# Designing a minibinder against a Brassica NYN domain-containing protein

The target was an NYN domain-containing protein from Brassica.

Target sequence: MSSFSFSGNYAMAETGVFWDLNQCEIPVGLSAKDVMSVIRKNLLALGHKGQVSVRAYGEKRDHDFFLARIDFIELPAGDKNATHMKMIKDIVLWASERPEPSTLMLIMGATSFDFLETVEHLKRDKKFLFLYVHPPPPMVISISVDGSG

Starting binder sequence: MKKKKRKFILEIENPSEDGKPPTEEELKEMKEIIKKRFKELLEAEGEDAEVEVEVSKNEKGNVLVFIVLY

Here is the predicted structure of the unmutated complex.
């Protein structure tokens, strides 16, 4: 019965979020600020109450990432390997500068063996918690109107 | 207005403090805790969405959490 605390020693740890925007798009009808809110709700629901920093990687989009407090790193579309190589370099640097415990959230889909191997090395070297957010099937997101208040 | 679902698939590595994989009973308890917290967070922001959560374990021993808001 000791496994209830899935956030455990990570409840107050900082979470670094690294997001491949090309693989995990902002749903139609949502702003970058809406997605930041969703990221924070997911973390809080898992018991992670620490500070959250978010980096999003991809081609330029018509979203206000600065207002959402998301660090946007612009990279050309069509080169997933270059994007993931930039992400892993940033992840390794971020991890080298953080105390243990810390949490890493990876919002991405399929990636290279080299990326995965680097992540595995990081897991051996650091007491970090890894959270993976996988792309869902495509869906249409619209504003729900609920008059049952 | 059309209702829509928001779906999230989370994979959590090493979720237990002692490193042991969670039991089925523990997965059920994780499901209820996550659902309750998500619902409370939504209500605090004035959202009246239904929350569905499923929790399972994959072949790697990682915990998969499926969250659907509709």

Every structure here was predicted, and every outcome was inferred from those predictions rather than measured.

## Trial 1

Glu13Trp and Leu41Met were made together. The binder's Glu13, in a loop, had a salt bridge to target Lys123 and hydrogen bonds to target Phe130 and Tyr132; its helical Leu41 touched target Lys41 and Leu44. The pair was predicted to impair binding. No reliable pose emerged. Losing the acidic group may have mattered, but neither replacement was isolated.

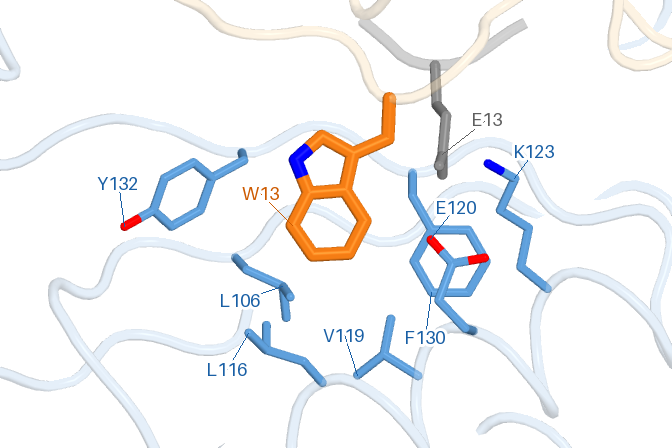
Glu13Trp near target Lys123, Phe130 and Tyr132, with the old side chain gray, the new one orange and target residues blue. The close-ups each come from a single predicted structure, whose polar contacts are dashed; a bond that most other predictions lack is treated as absent in the text.

## Trial 2

Ile9Ser altered the binder's first strand, where Ile9 lay against target His134 and shared a backbone hydrogen bond with it. The variant was inferior by the score. Its placement was uncertain, so the contacts offered no explanation.

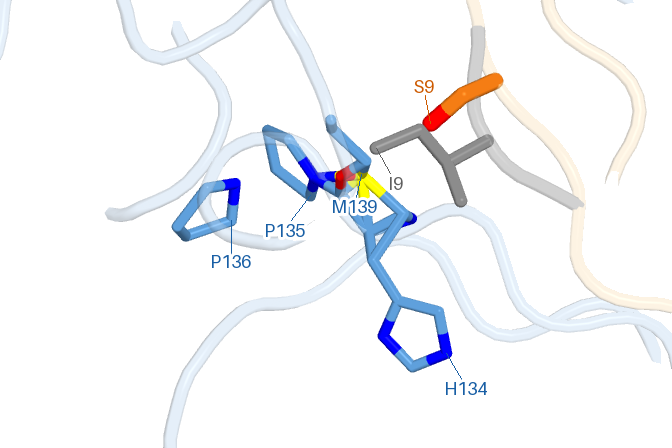
Ile9Ser beside target His134, Pro135 and Pro136.

## Trial 3

This trial combined Arg6Asn, Ile9Val, Arg37His and Phe38Trp. Arg6 had no stable partner, and Ile9 met target His134. In the binder's helix, Arg37 hydrogen-bonded to the backbone of target Ala45, while Phe38 touched target Lys41, Asn42 and Ala45. The set was predicted to be neutral, and the parent stayed. Val9, His37 and Trp38 reproduced the old contacts, probably explaining the tie, while Asn6 only grazed the target.

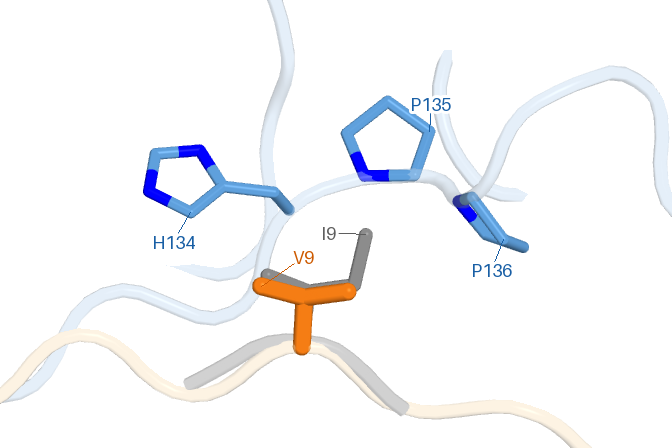
Ile9Val beside target His134, Pro135 and Pro136.

## Trial 4

Ile12Gln changed a strand residue that rested on target Leu46 and Leu131. It was predicted to improve binding greatly, and this design became the parent. Gln12 hydrogen-bonded to target His48 and the backbone of target Phe6, and packed against Phe6, Leu129 and Leu131. In this background, an amide able to donate and accept hydrogen bonds probably helped secure the target's N-terminal loop.

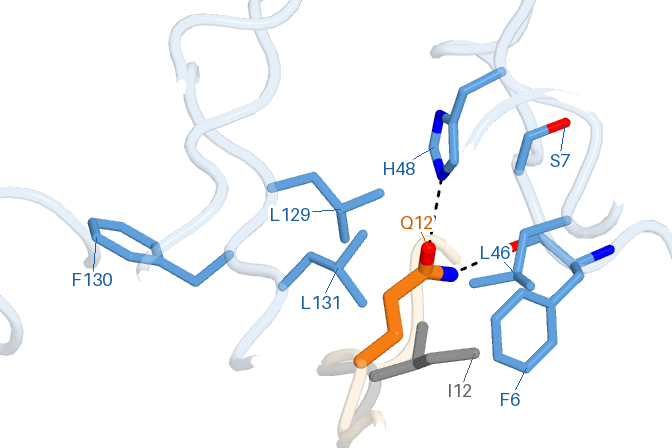
Ile12Gln among target Phe6, Leu46, His48 and Leu131.

## Trial 5

Pro22Phe and Glu45Thr replaced a loop proline touching target Phe4 and a helical glutamate paired with target Lys41. The result was far inferior by the score. The binder shifted, Phe22 found no lasting partner, and Thr45 touched the lysine without a salt bridge. Lost charge pairing or lost loop rigidity could have been responsible.

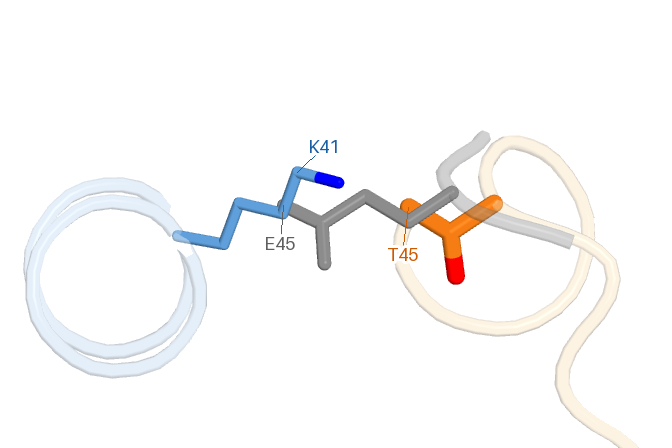
Glu45Thr near target Lys41, with the old binder laid onto the new pose.

## Trial 6

Phe8Met and Phe38Met exchanged aromatic rings for flexible chains. Phe8, on the strand, touched target Val38 and Asn42; Phe38 touched target Lys41, Asn42 and Ala45. The pair was predicted to be beneficial and was carried forward. Met8 reached target Ile39, Asn42 and Val133, while Met38 kept its predecessor's partners. Methionine may have fitted better between the target's helix and strand, although the credit could not be divided.

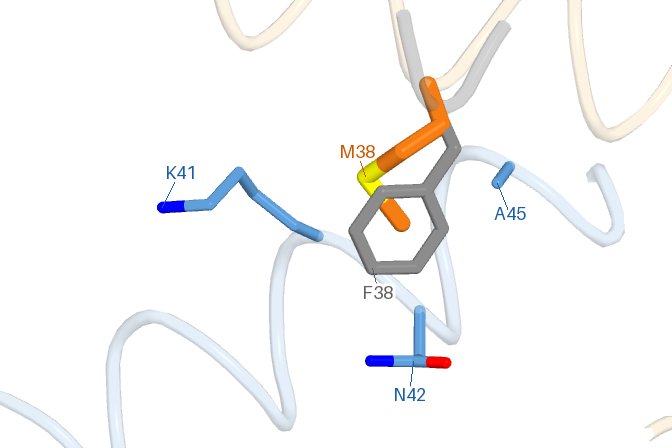
Phe38Met against target Lys41, Asn42 and Ala45.

## Trial 7

Ile9Ser, Leu10Val, Glu17Pro and Glu45Asp came together. Their original residues contacted target His134, Val133, Asn9 and Lys41, respectively. Superior by the score, this variant became the parent. Ser9 kept the backbone bond to His134, Val10 settled against target Leu46 and Leu131, Pro17 lost contact, and Asp45 retained the salt bridge. Valine's hydrophobic fit and preference for strands may have helped. Ile9Ser had been unfavorable alone, so its effect was either outweighed or dependent on context.

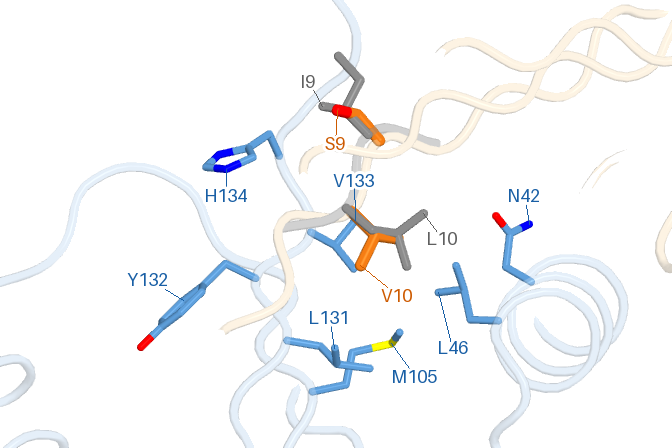
Leu10Val and Ile9Ser near target Leu46, Leu131, Val133 and His134.

## Trial 8

The replacements were Lys4Arg, Lys5Thr, Leu42Phe and Ile67Gln. Lys4 touched target Leu30, Lys5 had no regular partner, Leu42 touched target Lys41, and Ile67 brushed target Asn42. Together they were predicted to impair binding. Gln67 gained a hydrogen bond to Asn42, Phe42 stayed on Lys41 and Thr5 grazed the target's tail, but Arg4 disengaged. Packing on target Val38 and Leu46 also thinned, perhaps outweighing the new bond.

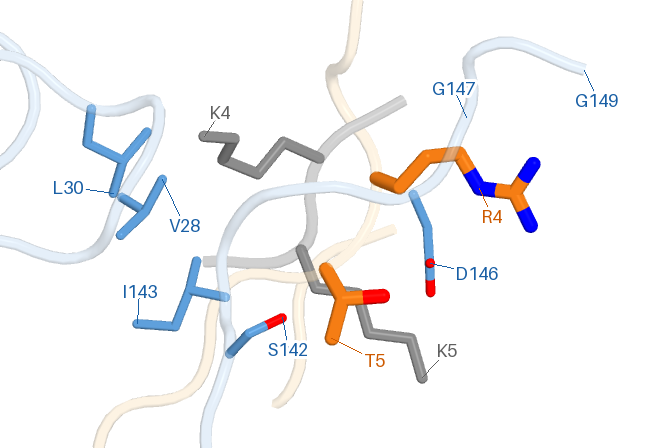
Lys4Arg and Lys5Thr near target Val28, Leu30 and Ser142.

## Trial 9

Gln12Glu put a charge where the binder's amide had bonded to target His48 and the Phe6 backbone. This was predicted to be strongly deleterious. Glu12 kept the packing but lost those hydrogen bonds. A carboxylate cannot donate a hydrogen bond, and it was probably costly to bury beside target Phe6, Leu129 and Leu131.

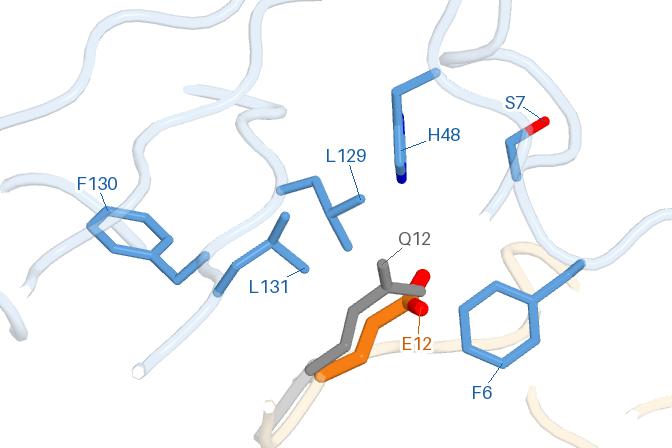
Gln12Glu among target Phe6, His48, Leu129 and Leu131.

## Trial 10

Ile34Arg changed a helical residue lying on target Ala45 and Leu46. The variant was far inferior by the score. It could not be placed with confidence; a long, charged side chain probably suited this nonpolar patch poorly.

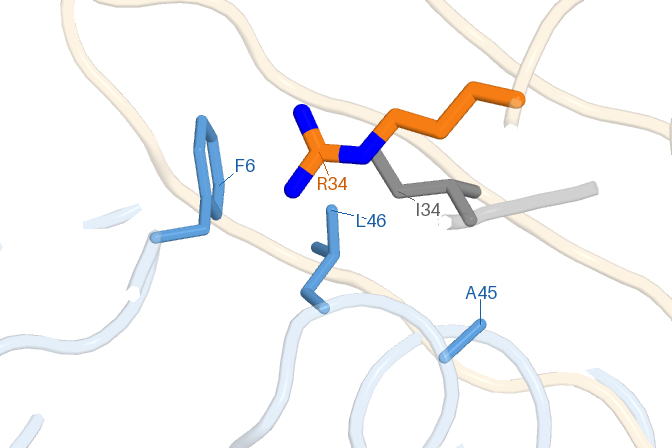
Ile34Arg near target Phe6, Ala45 and Leu46, with the variant laid onto the earlier design's pose.

## Trial 11

Glu47Trp replaced a loop residue that formed a salt bridge with target Lys41. It was predicted to impair binding severely. Trp47 touched target Val38 instead, and the binder's distant Glu13 lost its hydrogen bonds to target Phe130 and Tyr132. Hydrophobic contact apparently could not substitute for the charge pair.

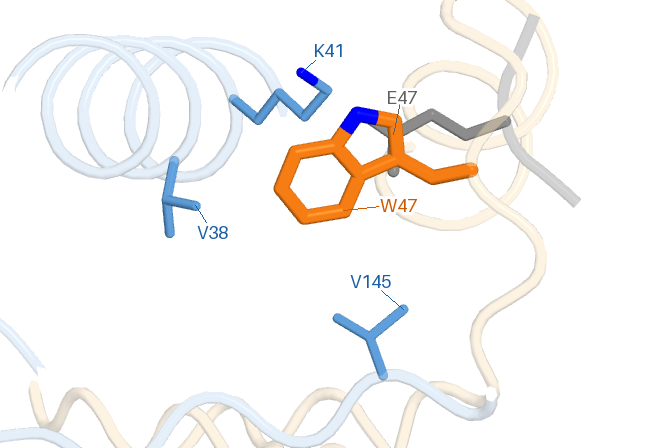
Glu47Trp near target Val38, Lys41 and Val145.

## Trial 12

Glu13Lys reversed the charge of the residue that met target Lys123, Phe130 and Tyr132. By the score, the variant was far inferior. The binder moved, leaving Lys13 against Tyr132 and hydrogen-bonded to target His134. Loss of the salt bridge, perhaps compounded by repulsion from Lys123, was the likely cause.

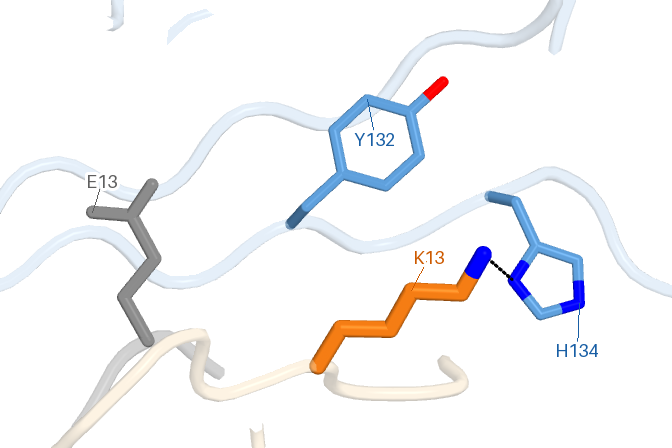
Glu13Lys near target Tyr132 and His134, with the old binder laid onto the new pose.

## Trial 13

Gln12Asp and Ile34Val shortened both side chains. Gln12 had bonded to target Phe6 and His48, and Ile34 covered target Ala45 and Leu46. The pair was predicted to be strongly deleterious. In a shifted pose, Asp12 touched target Leu131 and Ile143 without the hydrogen bonds, and Val34 scarcely reached its patch. An acid at 12 again seemed unsuitable, though reduced packing at 34 may have contributed.

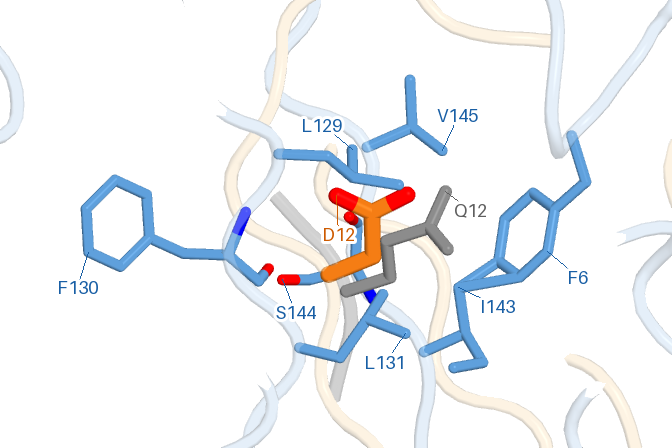
Gln12Asp near target Phe6, Leu131 and Ile143.

## Trial 14

This trial joined Arg6Glu, Ser9Arg, Ile33Val and Leu42Ile. Arg6 touched target Leu30 and Val38, while the others met target His134, Phe4 and Lys41, respectively. The combination was inferior by the score. Arg9 added packing on His134, but Glu6, Val33 and Ile42 all disengaged, and the binder's Glu47 lost its salt bridge. These scattered losses probably outweighed the gain.

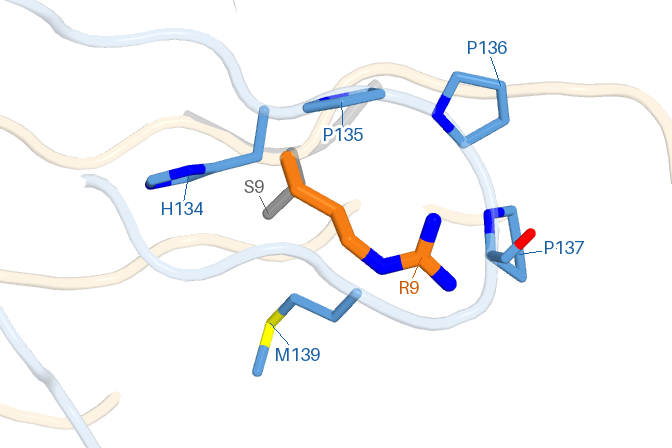
Ser9Arg beside target His134, Pro136 and Met139.

## Trial 15

Lys4Leu, Glu11Lys, Glu13Met and Asp45Trp were made at once. Lys4 touched target Leu30, and Glu11 hydrogen-bonded to target His134 and the Tyr132 backbone. Glu13 and Asp45 paired with target Lys123 and Lys41, respectively. The set was predicted to impair binding greatly. No dependable pose was found, plausibly because the acids facing the target's lysines were gone.

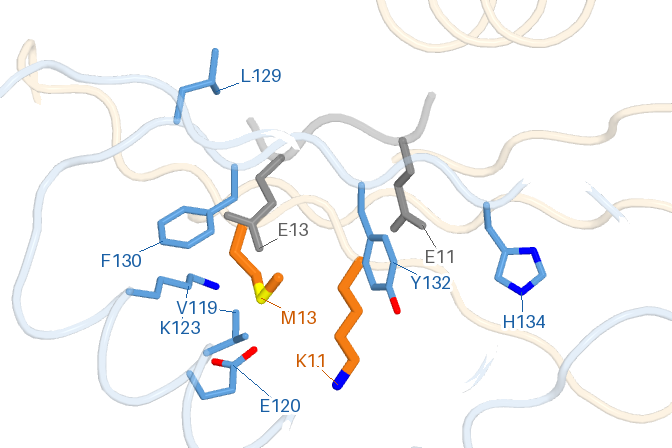
Glu13Met and Glu11Lys near target Lys123, Tyr132 and His134.

## Trial 16

Met8Phe and Val10Ile made the binder's strand bulkier. Met8 touched target Val38, Ile39, Asn42 and Val133, and Val10 touched target Leu46 and Leu131. The pair was predicted to be deleterious. Ile10 kept its partners and added Asn42, whereas Phe8 retained only Asn42. This suggested, without isolating it, that the rigid ring fitted less well than methionine.

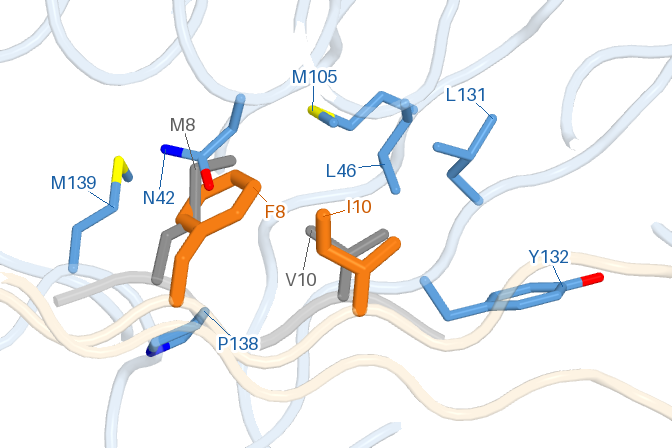
Met8Phe and Val10Ile near target Asn42, Leu46 and Leu131.

## Trial 17

Glu13Gln accompanied Glu29Arg, Met30Arg and Leu41Gly. Glu13 paired with target Lys123; in the helix, Glu29 touched target Phe4, Met30 touched target Phe4 and Phe6, and Leu41 lay on target Lys41, Leu44 and Ala45. The variant proved far inferior by the score. Its pose was unresolved. Losing the acid, placing charge against aromatic rings or weakening the helix with glycine could each have contributed.

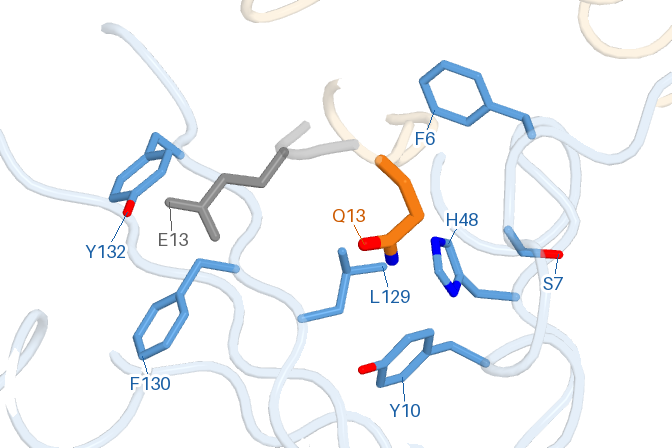
Glu13Gln near target Phe6, Phe130 and Tyr132, with the variant laid onto the earlier design's pose.

## Trial 18

Lys7Arg, Glu11His, Glu13Asp and Glu47Ser were combined. Lys7 skimmed target Pro136 and Met139, Glu11 bonded to target Tyr132 and His134, Glu13 met target Lys123, Phe130 and Tyr132, and Glu47 paired with target Lys41. The changes were predicted to impair binding severely. The binder shifted: Arg7 remained peripheral, His11 lost the His134 bond, Ser47 disengaged, and Asp13 kept only its salt bridge. Glutamate's length at 13 may therefore have mattered alongside its charge.

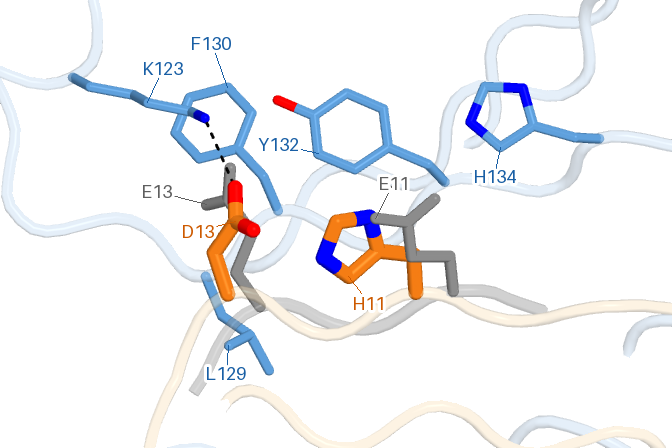
Glu13Asp and Glu11His near target Lys123, Phe130, Tyr132 and His134.

## Trial 19

Gln12Ile restored the starting residue, removing the amide that bonded to target Phe6 and His48. It was predicted to be neutral, and the parent stayed. Ile12 packed against target Phe6, Leu46 and Leu131. Hydrophobic packing apparently sufficed in this background, so glutamine's earlier advantage seemed to depend on the surrounding sequence.

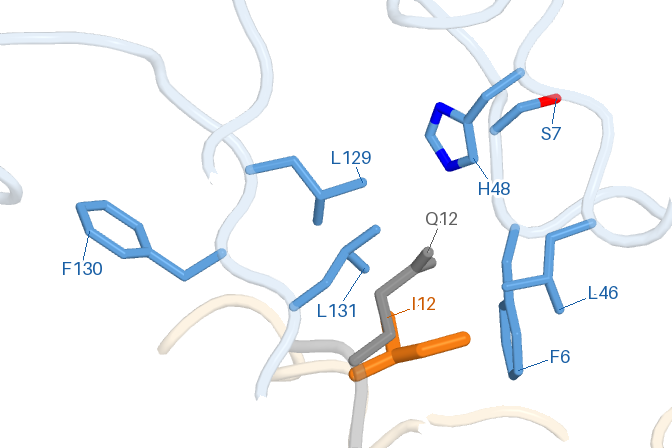
Gln12Ile among target Phe6, Leu46, His48 and Leu131.

## The best design

The design from trial 7 was the best overall, far superior to the start by the score and with a confidently predicted interface. It carried Phe8Met, Ile9Ser, Leu10Val, Ile12Gln, Glu17Pro, Phe38Met and Glu45Asp.

Final sequence: MKKKKRKMSVEQENPSPDGKPPTEEELKEMKEIIKKRMKELLEADGEDAEVEVEVSKNEKGNVLVFIVLY

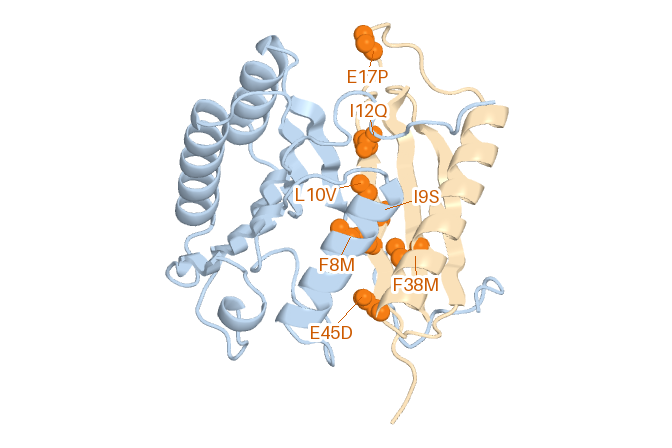
The final complex, with the target pale blue, the binder pale orange and side chains that differ from the start as orange spheres.

## What this target wants from a binder

The predictions favored a binder strand pairing through its backbone with target Phe130, Tyr132 and His134. Along it, flexible Met8 and compact Val10 suited the nonpolar surface between the target's helix and strand, although neither was tested alone. Position 9 bonded through its backbone and showed no consistent side-chain preference. Position 12 favored an uncharged residue: glutamine or, in the final background, isoleucine.

The predictions also favored acids facing the target's lysines, with Glu13 at target Lys123, and Glu47 and an acid at 45 beside target Lys41. Every variant that replaced Glu13 fared worse. On the binder's helix, nonpolar Met30, Ile33, Ile34, Met38 and Leu41 covered target Phe4 and Phe6 and the helical face from Lys41 to Leu46.

The clearest changes to avoid, by these predictions, were an acid at 12, lysine at 13, arginine at 34 and tryptophan in place of Glu47.